# Mutating an antibody Fv against a bacterial CoA pyrophosphatase

The surface covered by the antibody was a patchwork of loops, strands and a little helix, with exposed hydrophobic side chains among charged and polar ones. It belonged to a CoA pyrophosphatase from Pseudomonadota, possibly one domain of the full protein. All structures and binding outcomes described here were computed, not measured.

Target sequence: MEQRIRRQLAGSKPQDSQIVQRPGWGDIPDDFRHLFPDPLIPAAVLFPLIRRDGEISVLLTKRAAHLKHHGGQISFPGGRMETVDSGPLATALRETEEEIGIPADQVDVVGYLDNYFTITGFSVTPVVGFFDGDLALKLDRAEVEDTFEVPLGHLLDPGEHRKKHKEFMGQKIAYYEIEWEERIIWGATAAMIVCFHDRIMGSQK

Starting Fv: VH: EVQLVESGGGLVQPKGSLKLSCAASGFTEDILFENWVRQAPGKGLEWVARITDEMNNSVTYYADSVKDRFTISRDDSQSMLYLQMNNLKTEDTAMYYCVRGFEFYWGQGTSVTVSS VL: DIQMTQSPASLSASVGETVTITCRASGNIEKGLAWFQQKQGKSPQLLVYNVDKLADGVPSRFSGSGSGTQYSLKINSLQPEDFGSYYCQHKTIISSTFGGGTKLEIK

Computed backbone of the complex, before any changes:
Amino acid sequence: MEQRIRRQLAGSKPQDSQIVQRPGWGDIPDDFRHLFPDPLIPAAVLFPLIRRDGEISVLLTKRAAHLKHHGGQISFPGGRMETVDSGPLATALRETEEEIGIPADQVDVVGYLDNYFTITGFSVTPVVGFFDGDLALKLDRAEVEDTFEVPLGHLLDPGEHRKKHKEFMGQKIAYYEIEWEERIIWGATAAMIVCFHDRIMGSQK
Amino acid sequence: EVQLVESGGGLVQPKGSLKLSCAASGFTEDILFENWVRQAPGKGLEWVARITDEMNNSVTYYADSVKDRFTISRDDSQSMLYLQMNNLKTEDTAMYYCVRGFEFYWGQGTSVTVSS
Amino acid sequence: DIQMTQSPASLSASVGETVTITCRASGNIEKGLAWFQQKQGKSPQLLVYNVDKLADGVPSRFSGSGSGTQYSLKINSLQPEDFGSYYCQHKTIISSTFGGGTKLEIK
């Protein structure tokens, strides 16, 4: 599996944060693009693949419950690009170290996924990297309540990608949910996992 | 059929507080955006606040006239929308409408009167 | 913030006439312009979104147009049910701004 991931992401580069592709907007029709901020705000996340006992898992965070508008959400480590960042890789690594205490030099970066565009006007670059499961995490409890790992095999099973809908401007917009042990992964996080699956395993229809 | 029912309006003194509620029913899908819009007696429409759904991090936006005094919130599991109004002023006197689907669906309104 | 200046503030017309209501934006806007109708004692209803797109169930005698800073709602062959107030609106995800309104009265 690790060799397949490296092969499929070989030569991948971060996309321009302002180039919008259809999967990045989900199913929002192009006629409504003008409702969203322009220019988009650059952001990046680490898609963290953990090596543990010959297996691969994905590390996810649970956002601190006391946060007014974002408490309890399941997400990748990451955040908004800052002026000090040289690019989306620097953003992803800096935010990961800040939030969960993994030093940048311990992340084995293997490539990039297509950008995901949020309805709130962010252009998110997913950075895919491996790190050793024996590394001790150091959580920033102001931002992160907890972390957990999901087996990669679960996330790569298309039968686990449940398609649901929300209403926007009188139209249905599709999104994904992925359940793991009473936890619901959805929104941008689930979309990036499906994007990872499609890139590594080939698109499913 | 879809239905939006506002409640919690009434008479309140200046500097007082009031919490409006909106119950939604008949919608087959969850809604990305919800709003409050108000109309003072004999006046035009004024947008008050907007909130995204929980999946999109419940991000809030406010008109300058209510910023720091009003708080919009929602409970997607209960299909409820709320407006907490603090430090009320006489200029907040209006009919308050619950608005869903990025202004495609409007409730009947609940009346708020701020008077000494 | 984009401000919307709507004109006229009131308008009298007869059944069968064609009327035009205008809305001027304080800066260039792309497609985030909508029109609402409010009959006396009722909630507003969406007529037009994205400048020129009719909402479901809206009669074809209504049409929207415009670009840049100048936008119009045209009502062909007025019917008795068309009398009421009309509002333009500019919107983005971040904010919404209504025009001052136009009261359309029967002559």
């Amino acid at each position: 599996m690790e060799q397949r991931i490296r092969r499929q992401l070989a030569g991948s580069k971060p996309q321009d944060s302002q180039i919008v592709q259809r999967p990045g907007w989900g199913d929002i029709p192009d006629d409504f693009r003008h409702l969203f901020p322009d220019p988009l705000i650059p952001a990046a996340v680490l898609f963290p693949l953990i090596r543990r006992d010959g297996e691969i898992s994905v590390l996810l965070t649970k956002r601190a419950a006391h946060l007014k508008h974002h408490g309890g959400q399941i997400s990748f480590p990451g955040g908004r690009m800052e002026t000090v960042d040289s690019g989306p890789l620097a953003t992803a690594l800096r935010e990961t170290e800040e939030e969960i205490g993994i030093p940048a030099d311990q992340v084995d970066v293997v490539g990039y996924l297509d950008n995901y565009f949020t309805i709130t006007g962010f252009s998110v670059t997913p950075v895919v990297g491996f790190f050793d499961g024996d590394l001790a995490l150091k959580l920033d409890r102001a931002e992160v309540e907890d972390t957990f790992e999901v087996p990669l095999g679960h996330l790569l099973d298309p039968g686990e990608h449940r398609k649901k809908h929300k209403e926007f401007m009188g139209q249905k917009i599709a999104y994904y949910e992925i359940e793991w042990e009473e936890r619901i992964i959805w929104g941008a996080t689930a979309a990036m996992i499906v994007c990872f699956h499609d890139r590594i395993m080939g698109s499913q229809k | 059929e879809v239905q939006l029912v506002e409640s919690g309006g009434g008479l309140v003194q200046p500097k007082g507080s009031l919490k409006l509620s909106c119950a939604a029913s008949g919608f087959t899908e969850d809604i990305l955006f919800e709003n409050w819009v108000r109309q003072a007696p004999g006046k035009g429409l004024e947008w008050v606040a907007r909130i995204t759904d929980e999946m999109n991090n419940s991000v809030t936006y406010y008109a300058d006239s209510v910023k720091d005094r009003f708080t919009i919130s929602r409970d997607d599991s209960q299909s409820m929308l709320y407006l907490q109004m603090n430090n009320l002023k006489t200029e907040d006197t209006a009919m308050y409408y619950c608005v869903r689907g990025f202004e495609f669906y409007w409730g009947q309104g609940t009346s708020v009167t701020v008077s000494s | 913030d984009i401000q919307m200046t709507q004109s006229p503030a009131s308008l009298s017309a007869s059944v069968g006439e064609t009327v035009t209501i205008t809305c001027r934006a304080s800066g260039n806007i792309e497609k985030g312009l909508a029109w609402f109708q409010q009959k006396q004692g009722k909630s507003p209803q969406l007529l037009v979104y994205n400048v020129d797109k009719l909402a479901d169930g809206v009669p074809s005698r209504f049409s929207g147009s415009g670009s840049g800073t100048q936008y119009s709602l045209k009502i062909n062959s007025l019917q008795p049910e068309d009398f009421g107030s009309y509002y333009c609106q500019h919107k983005t995800i971040i904010s919404s701004t209504f025009g001052g309104g136009t009261k359309l009265e029967i002559k």

Heavy-chain residues carry the prefix H:, light-chain residues L:, and target residues none. Numbering is sequential along each chain.

In the starting model, CDR-H1 lay along the target strand containing Lys166, Glu167 and Phe168. CDR-H2 reached His70, Gln73 and Trp186, CDR-H3 rested on Leu35 and Met169, and the light chain covered the stretch from Asp31 to Phe36.

## 1. H:Gly101His

H:Gly101His brought a large predicted loss relative to the starting design. The glycine, in CDR-H3, had only grazed Glu167 and Met169, and the mutant gave no reliable binding pose. There may have been no room for a ring, or the loop may have needed glycine's backbone freedom.

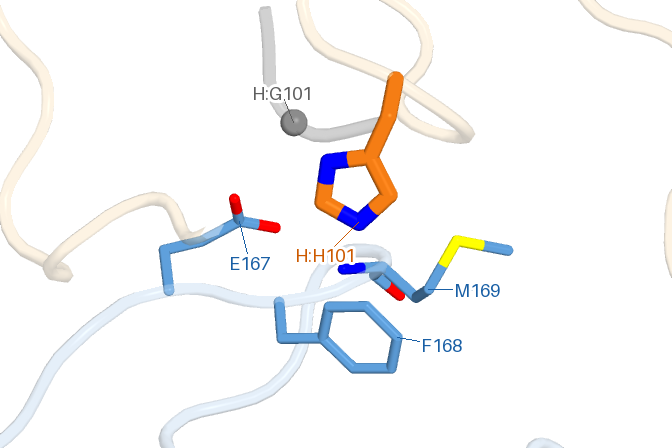
H:Gly101His laid onto the earlier design's pose near Glu167, Phe168 and Met169, with the old side chain gray, the new one orange and target residues blue. Here and below, any dashes link polar atoms that lie close in one sampled model; the text goes by what most predictions agree on, which may be fewer bonds.

## 2. H:Asn57Gly and H:Phe102Leu

With H:Asn57Gly and H:Phe102Leu, the modelled interface improved. In CDR-H2, the asparagine had packed against His70 and hydrogen-bonded to Gln73, whereas glycine merely brushed that region. In CDR-H3, leucine kept phenylalanine's contacts with Leu35 and Met169. Elsewhere, H:Val59 gained packing against His69 and L:Lys91 against Leu35.

Smaller side chains may have let the loops settle closer, though neither mutation could be credited separately. Both were carried forward in the best design so far.

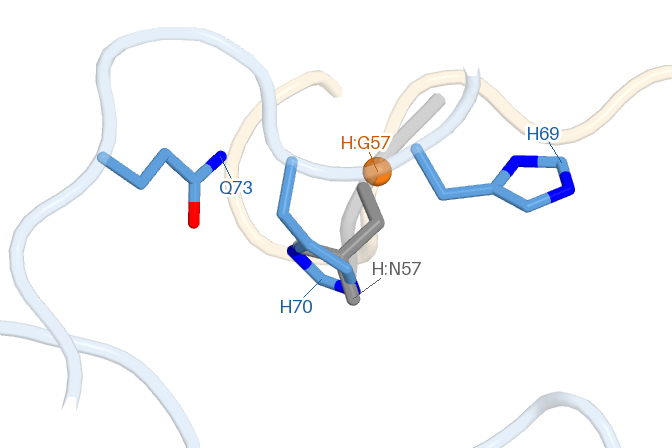
H:Asn57Gly beside His69, His70 and Gln73.

## 3. H:Leu32Ser

The predicted effect of H:Leu32Ser was strongly negative. This CDR-H1 leucine had packed against Trp25, Lys166 and Phe168 while its backbone hydrogen-bonded to that of Glu167. With serine, no dependable pose emerged. A small polar side chain probably could not replace the hydrophobic packing that held this backbone pairing in place.

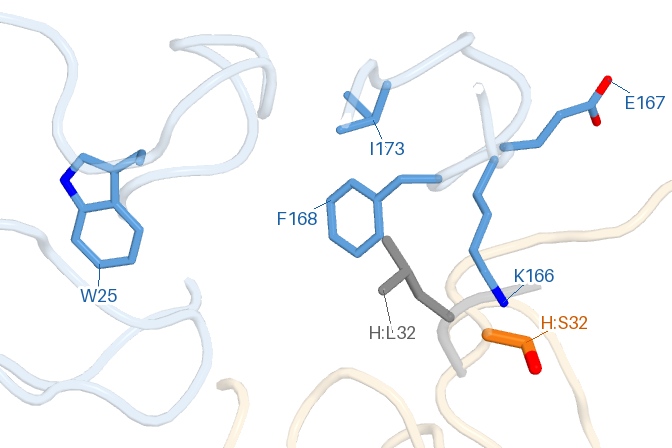
H:Leu32Ser with Trp25, Lys166, Glu167, Phe168 and Ile173.

## 4. L:Ile93Phe

L:Ile93Phe produced a large predicted gain. The CDR-L3 isoleucine had packed against Leu35 and Phe36, with a backbone hydrogen bond to Leu35. Phenylalanine preserved all of this and also reached Ile28, Pro37, Ile119 and Phe168. Its ring appeared to fill a hydrophobic hollow formed by distant parts of the target sequence.

H:Leu102 also gained contact with Phe168, and L:Ile94 with Thr120. The new packing seemingly outweighed losing the L:Lys31 salt bridge to Asp31, the L:Gly32 backbone hydrogen bond to His34 and the L:Lys91 contact with Leu35. This mutant became the best design so far.

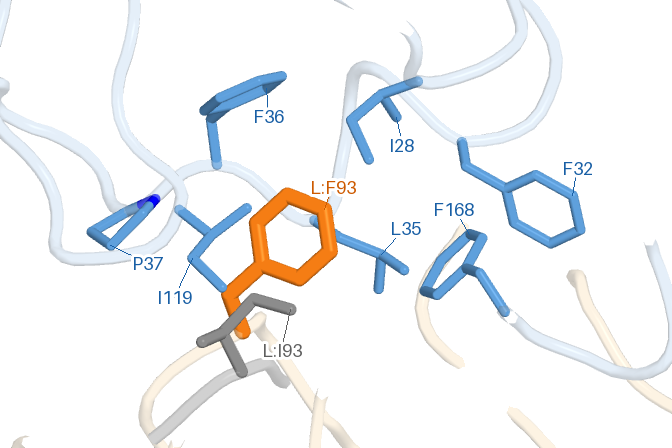
L:Ile93Phe among Ile28, Leu35, Phe36, Pro37, Ile119 and Phe168.

## 5. H:Met55Phe and H:Val59Pro

Together, H:Met55Phe and H:Val59Pro were expected to hurt binding badly. Phenylalanine met the same partners as the CDR-H2 methionine: Lys166, Tyr175, Trp186 and Gly187. Proline kept valine's contact with Thr120 but lost His69, while L:Gly32 regained its hydrogen bond to His34. These modest shifts did little to explain so large a loss, although proline's constrained backbone may have strained the end of CDR-H2.

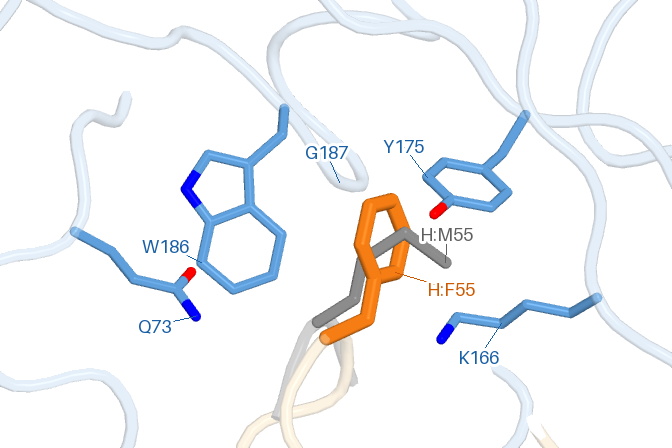
H:Met55Phe against Lys166, Tyr175, Trp186 and Gly187.

## 6. H:Leu102Trp and L:Phe93Leu

The modelled interface deteriorated sharply with H:Leu102Trp and L:Phe93Leu. Tryptophan added Leu35 to the existing contacts with Phe168 and Met169. L:Leu93, however, retained only Pro37, giving up the rest of the hollow and the backbone bond to Leu35. The hydrogen bond from L:Asn50 to His34 also disappeared. Emptying the hollow was a plausible cause, but the bulky tryptophan could equally have displaced CDR-L3.

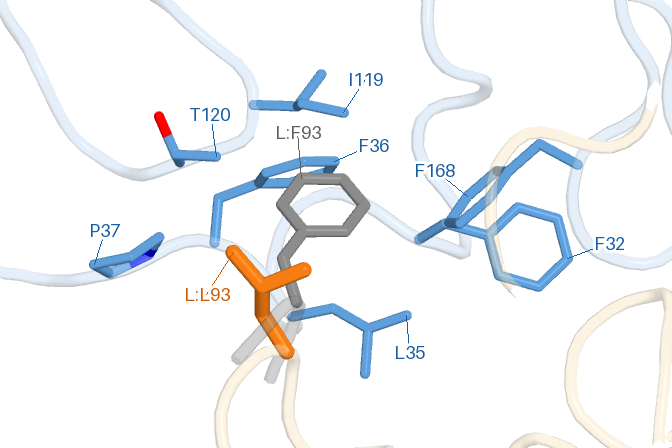
L:Phe93Leu near Leu35, Phe36, Pro37, Ile119 and Phe168.

## 7. H:Met55Phe

On its own, H:Met55Phe gave a predicted loss. This time the ring touched Lys166 and Trp186 but missed Tyr175 and Gly187. The backbone hydrogen bonds that the best design so far made from H:Asn56 to His70 and from H:Gly57 to His69 also broke.

Flexible methionine probably fitted this niche better than a rigid ring. The loss was milder than in mutant 5, suggesting that H:Val59Pro had added a cost there.

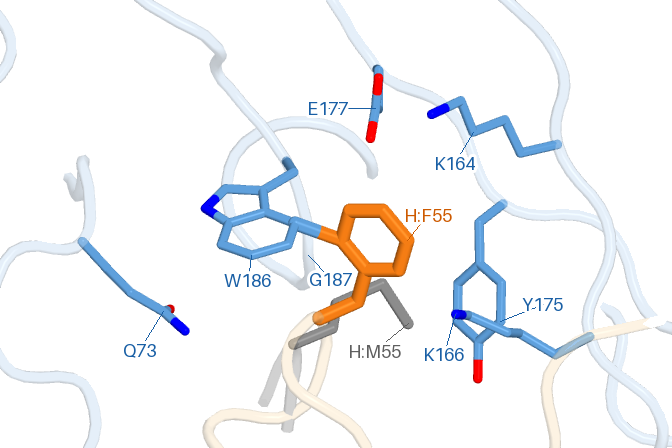
H:Met55Phe with Gln73, Lys166, Tyr175, Trp186 and Gly187.

## 8. H:Phe33His and H:Phe104Leu

For H:Phe33His combined with H:Phe104Leu, the predicted effect was negative. In CDR-H1, H:Phe33 had packed against Ile119 and Phe168, but the more polar histidine only skimmed Ile119. In CDR-H3, leucine held on to Met169 and lost Gly170. Both mutations thinned the nonpolar packing, so either could have been responsible.

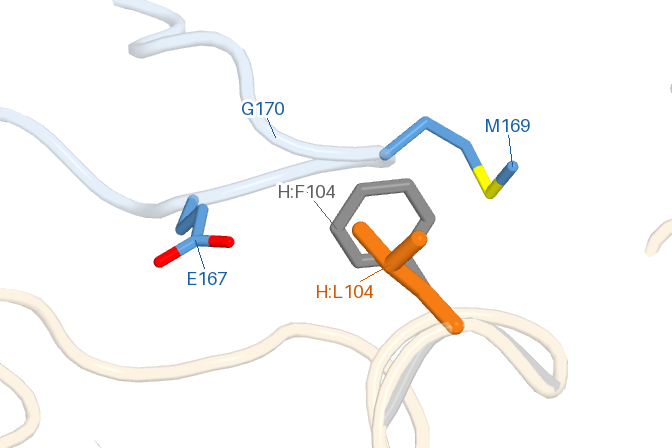
H:Phe104Leu beside Glu167, Met169 and Gly170.

## 9. H:Ser58Thr and H:Phe104Tyr

H:Ser58Thr and H:Phe104Tyr left predicted binding essentially unchanged. Threonine, like the CDR-H2 serine, made only glancing contact with His69, and tyrosine lay on Met169 and Gly170 as phenylalanine had. The added methyl and hydroxyl groups found no new partners. The H:Asn56 backbone bond to His70 vanished without evident cost, and neither mutation was kept.

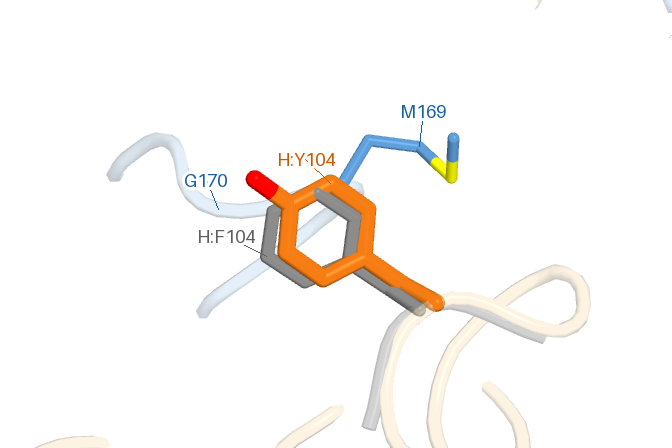
H:Phe104Tyr against Met169 and Gly170.

## 10. H:Met55Pro and L:Phe93Ile

A large predicted loss followed H:Met55Pro and L:Phe93Ile. Of methionine's partners, proline kept only Trp186, and the restored isoleucine fell short of Ile28 and Pro37. H:Leu32 lost its backbone bond to Glu167 and its packing on Ile173, while the L:Lys31 salt bridge to Asp31 returned.

Reversing the mutation from mutant 4 was presumably costly in itself, so proline's share remained uncertain.

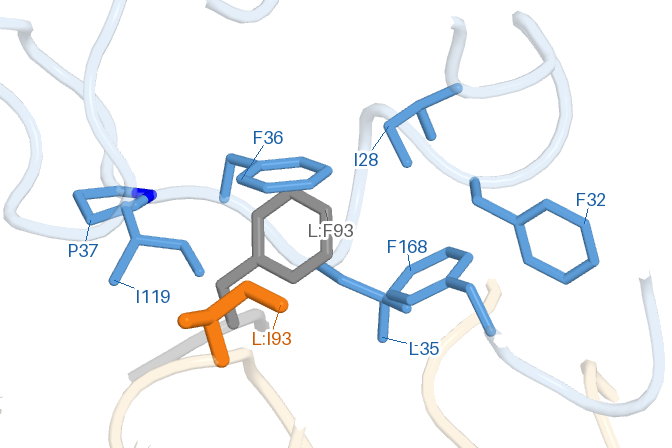
L:Phe93Ile among Ile28, Leu35, Phe36, Pro37, Ile119 and Phe168.

## 11. H:Thr52Ser and H:Tyr105Phe

The pair H:Thr52Ser and H:Tyr105Phe was expected to hurt. The CDR-H2 threonine had lightly touched Ile119 and Thr120, and serine grazed only the latter. In CDR-H3, tyrosine had both packed against Glu167 and hydrogen-bonded to it, whereas phenylalanine made only marginal contact. H:Phe33 also slipped off Phe168. Removing a hydroxyl donor beside a carboxylate was the most obvious chemical cost, though it was not tested alone.

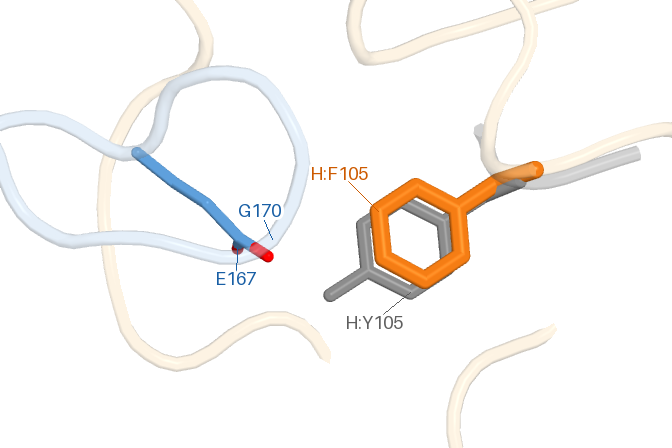
H:Tyr105Phe near Glu167 and Gly170.

## 12. H:Asn56Phe

With H:Asn56Phe, the modelled interface deteriorated severely. Like the CDR-H2 asparagine, phenylalanine packed against Ile119 and made a backbone hydrogen bond to His70. Only the neighboring bond from H:Gly57 to His69 was lost, so the contacts did not account for the size of the effect. The ring may have crowded the loop.

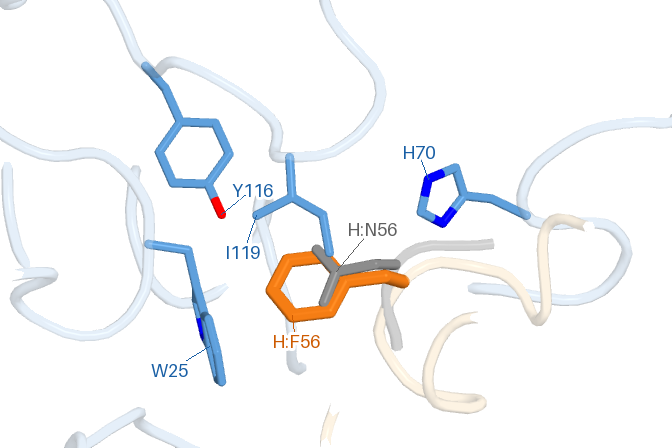
H:Asn56Phe with Trp25, His70, Tyr116 and Ile119.

## 13. H:Gly57Arg and L:Phe93Met

H:Gly57Arg with L:Phe93Met had a strongly negative predicted effect. Arginine lost glycine's backbone bond to His69 and placed a positive charge near the target's Arg63. Nearby, H:Asn56 lost its bond to His70 and H:Val59 its packing on His69. Methionine preserved all of phenylalanine's contacts except Ile28. The disruption around CDR-H2 pointed to bulk and charge repulsion, although methionine may also have contributed.

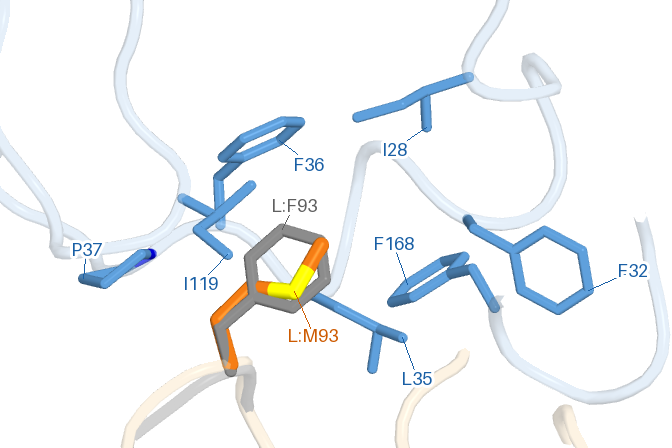
L:Phe93Met among Ile28, Leu35, Phe36, Pro37, Ile119 and Phe168.

## 14. L:Lys31Asn and L:Phe93Lys

L:Lys31Asn and L:Phe93Lys were expected to hurt binding greatly. The CDR-L1 lysine had packed against His34 and hydrogen-bonded to it through the backbone, while L:Phe93 had filled the hydrophobic hollow. The mutant could not be placed on the target with confidence. Burying a charge in that hollow would be costly and was the likelier cause, but the two mutations were not separated.

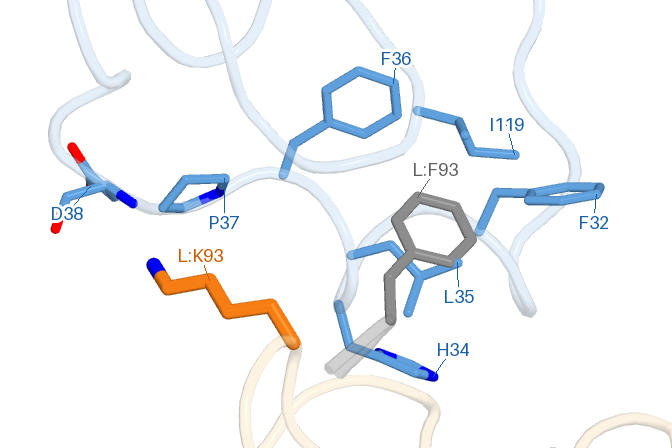
L:Phe93Lys near His34, Leu35, Phe36, Pro37 and Ile119.

## 15. H:Phe104Trp

The predicted effect of H:Phe104Trp was neutral. Tryptophan covered Met169 and Gly170 just as phenylalanine had, and its larger ring reached nothing new. As with tyrosine, the position seemed to accommodate extra aromatic bulk without profiting from it, and phenylalanine stayed.

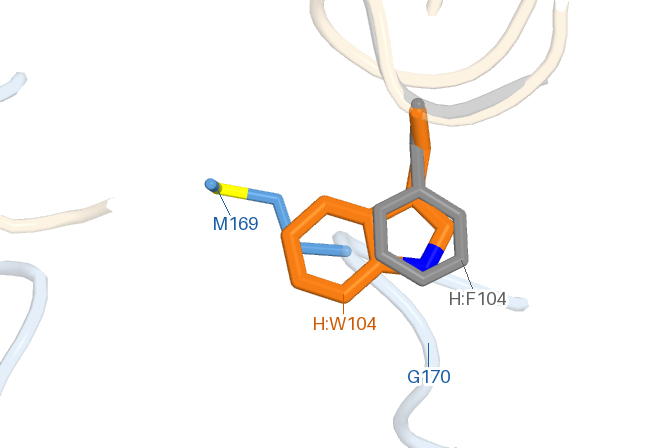
H:Phe104Trp against Met169 and Gly170.

## The resulting design

The best design overall was mutant 4, carrying H:Asn57Gly, H:Phe102Leu and L:Ile93Phe. It showed a large predicted gain over the start, and its interface was modelled with confidence.

Final Fv: VH: EVQLVESGGGLVQPKGSLKLSCAASGFTEDILFENWVRQAPGKGLEWVARITDEMNGSVTYYADSVKDRFTISRDDSQSMLYLQMNNLKTEDTAMYYCVRGLEFYWGQGTSVTVSS VL: DIQMTQSPASLSASVGETVTITCRASGNIEKGLAWFQQKQGKSPQLLVYNVDKLADGVPSRFSGSGSGTQYSLKINSLQPEDFGSYYCQHKTFISSTFGGGTKLEIK

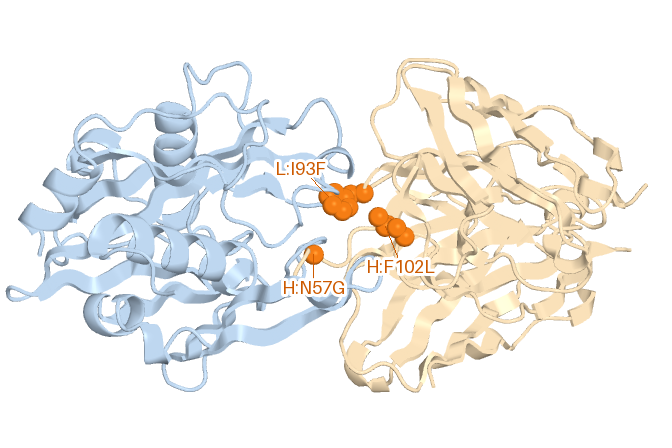
The whole final complex, with the target pale blue, the binder pale orange and the side chains that differ from the start as orange spheres.

## What this target wants from a binder

Above all, the predictions favored hydrophobic side chains gathered around Phe168. Phenylalanine at L:93 filled the hollow lined by Ile28, Leu35, Phe36, Pro37, Ile119 and Phe168, and leucine at H:32 appeared to anchor the backbone pairing with Glu167. Phenylalanine at H:33 and leucine at H:102 completed the cluster, although they were only varied alongside other mutations. At H:104, phenylalanine, tyrosine and tryptophan served about equally well.

Along CDR-H2, the models preferred flexible methionine at H:55 against Tyr175 and Trp186, followed by compact asparagine and glycine next to His69 and His70. Polar contacts in the best design included salt bridges from H:Asp30 and H:Asp53 to Lys166 and from H:Glu29 to Lys172, none of them probed by mutation, and the H:Tyr105 hydrogen bond to Glu167.

The predictions argued against histidine in place of H:Gly101, serine at H:32, and phenylalanine at H:55 or H:56. With less certainty, because the evidence came from paired mutations, they also disfavored proline at H:55 or H:59, positive charge near Arg63, loss of the H:Tyr105 hydroxyl, and a charge in the L:93 hollow.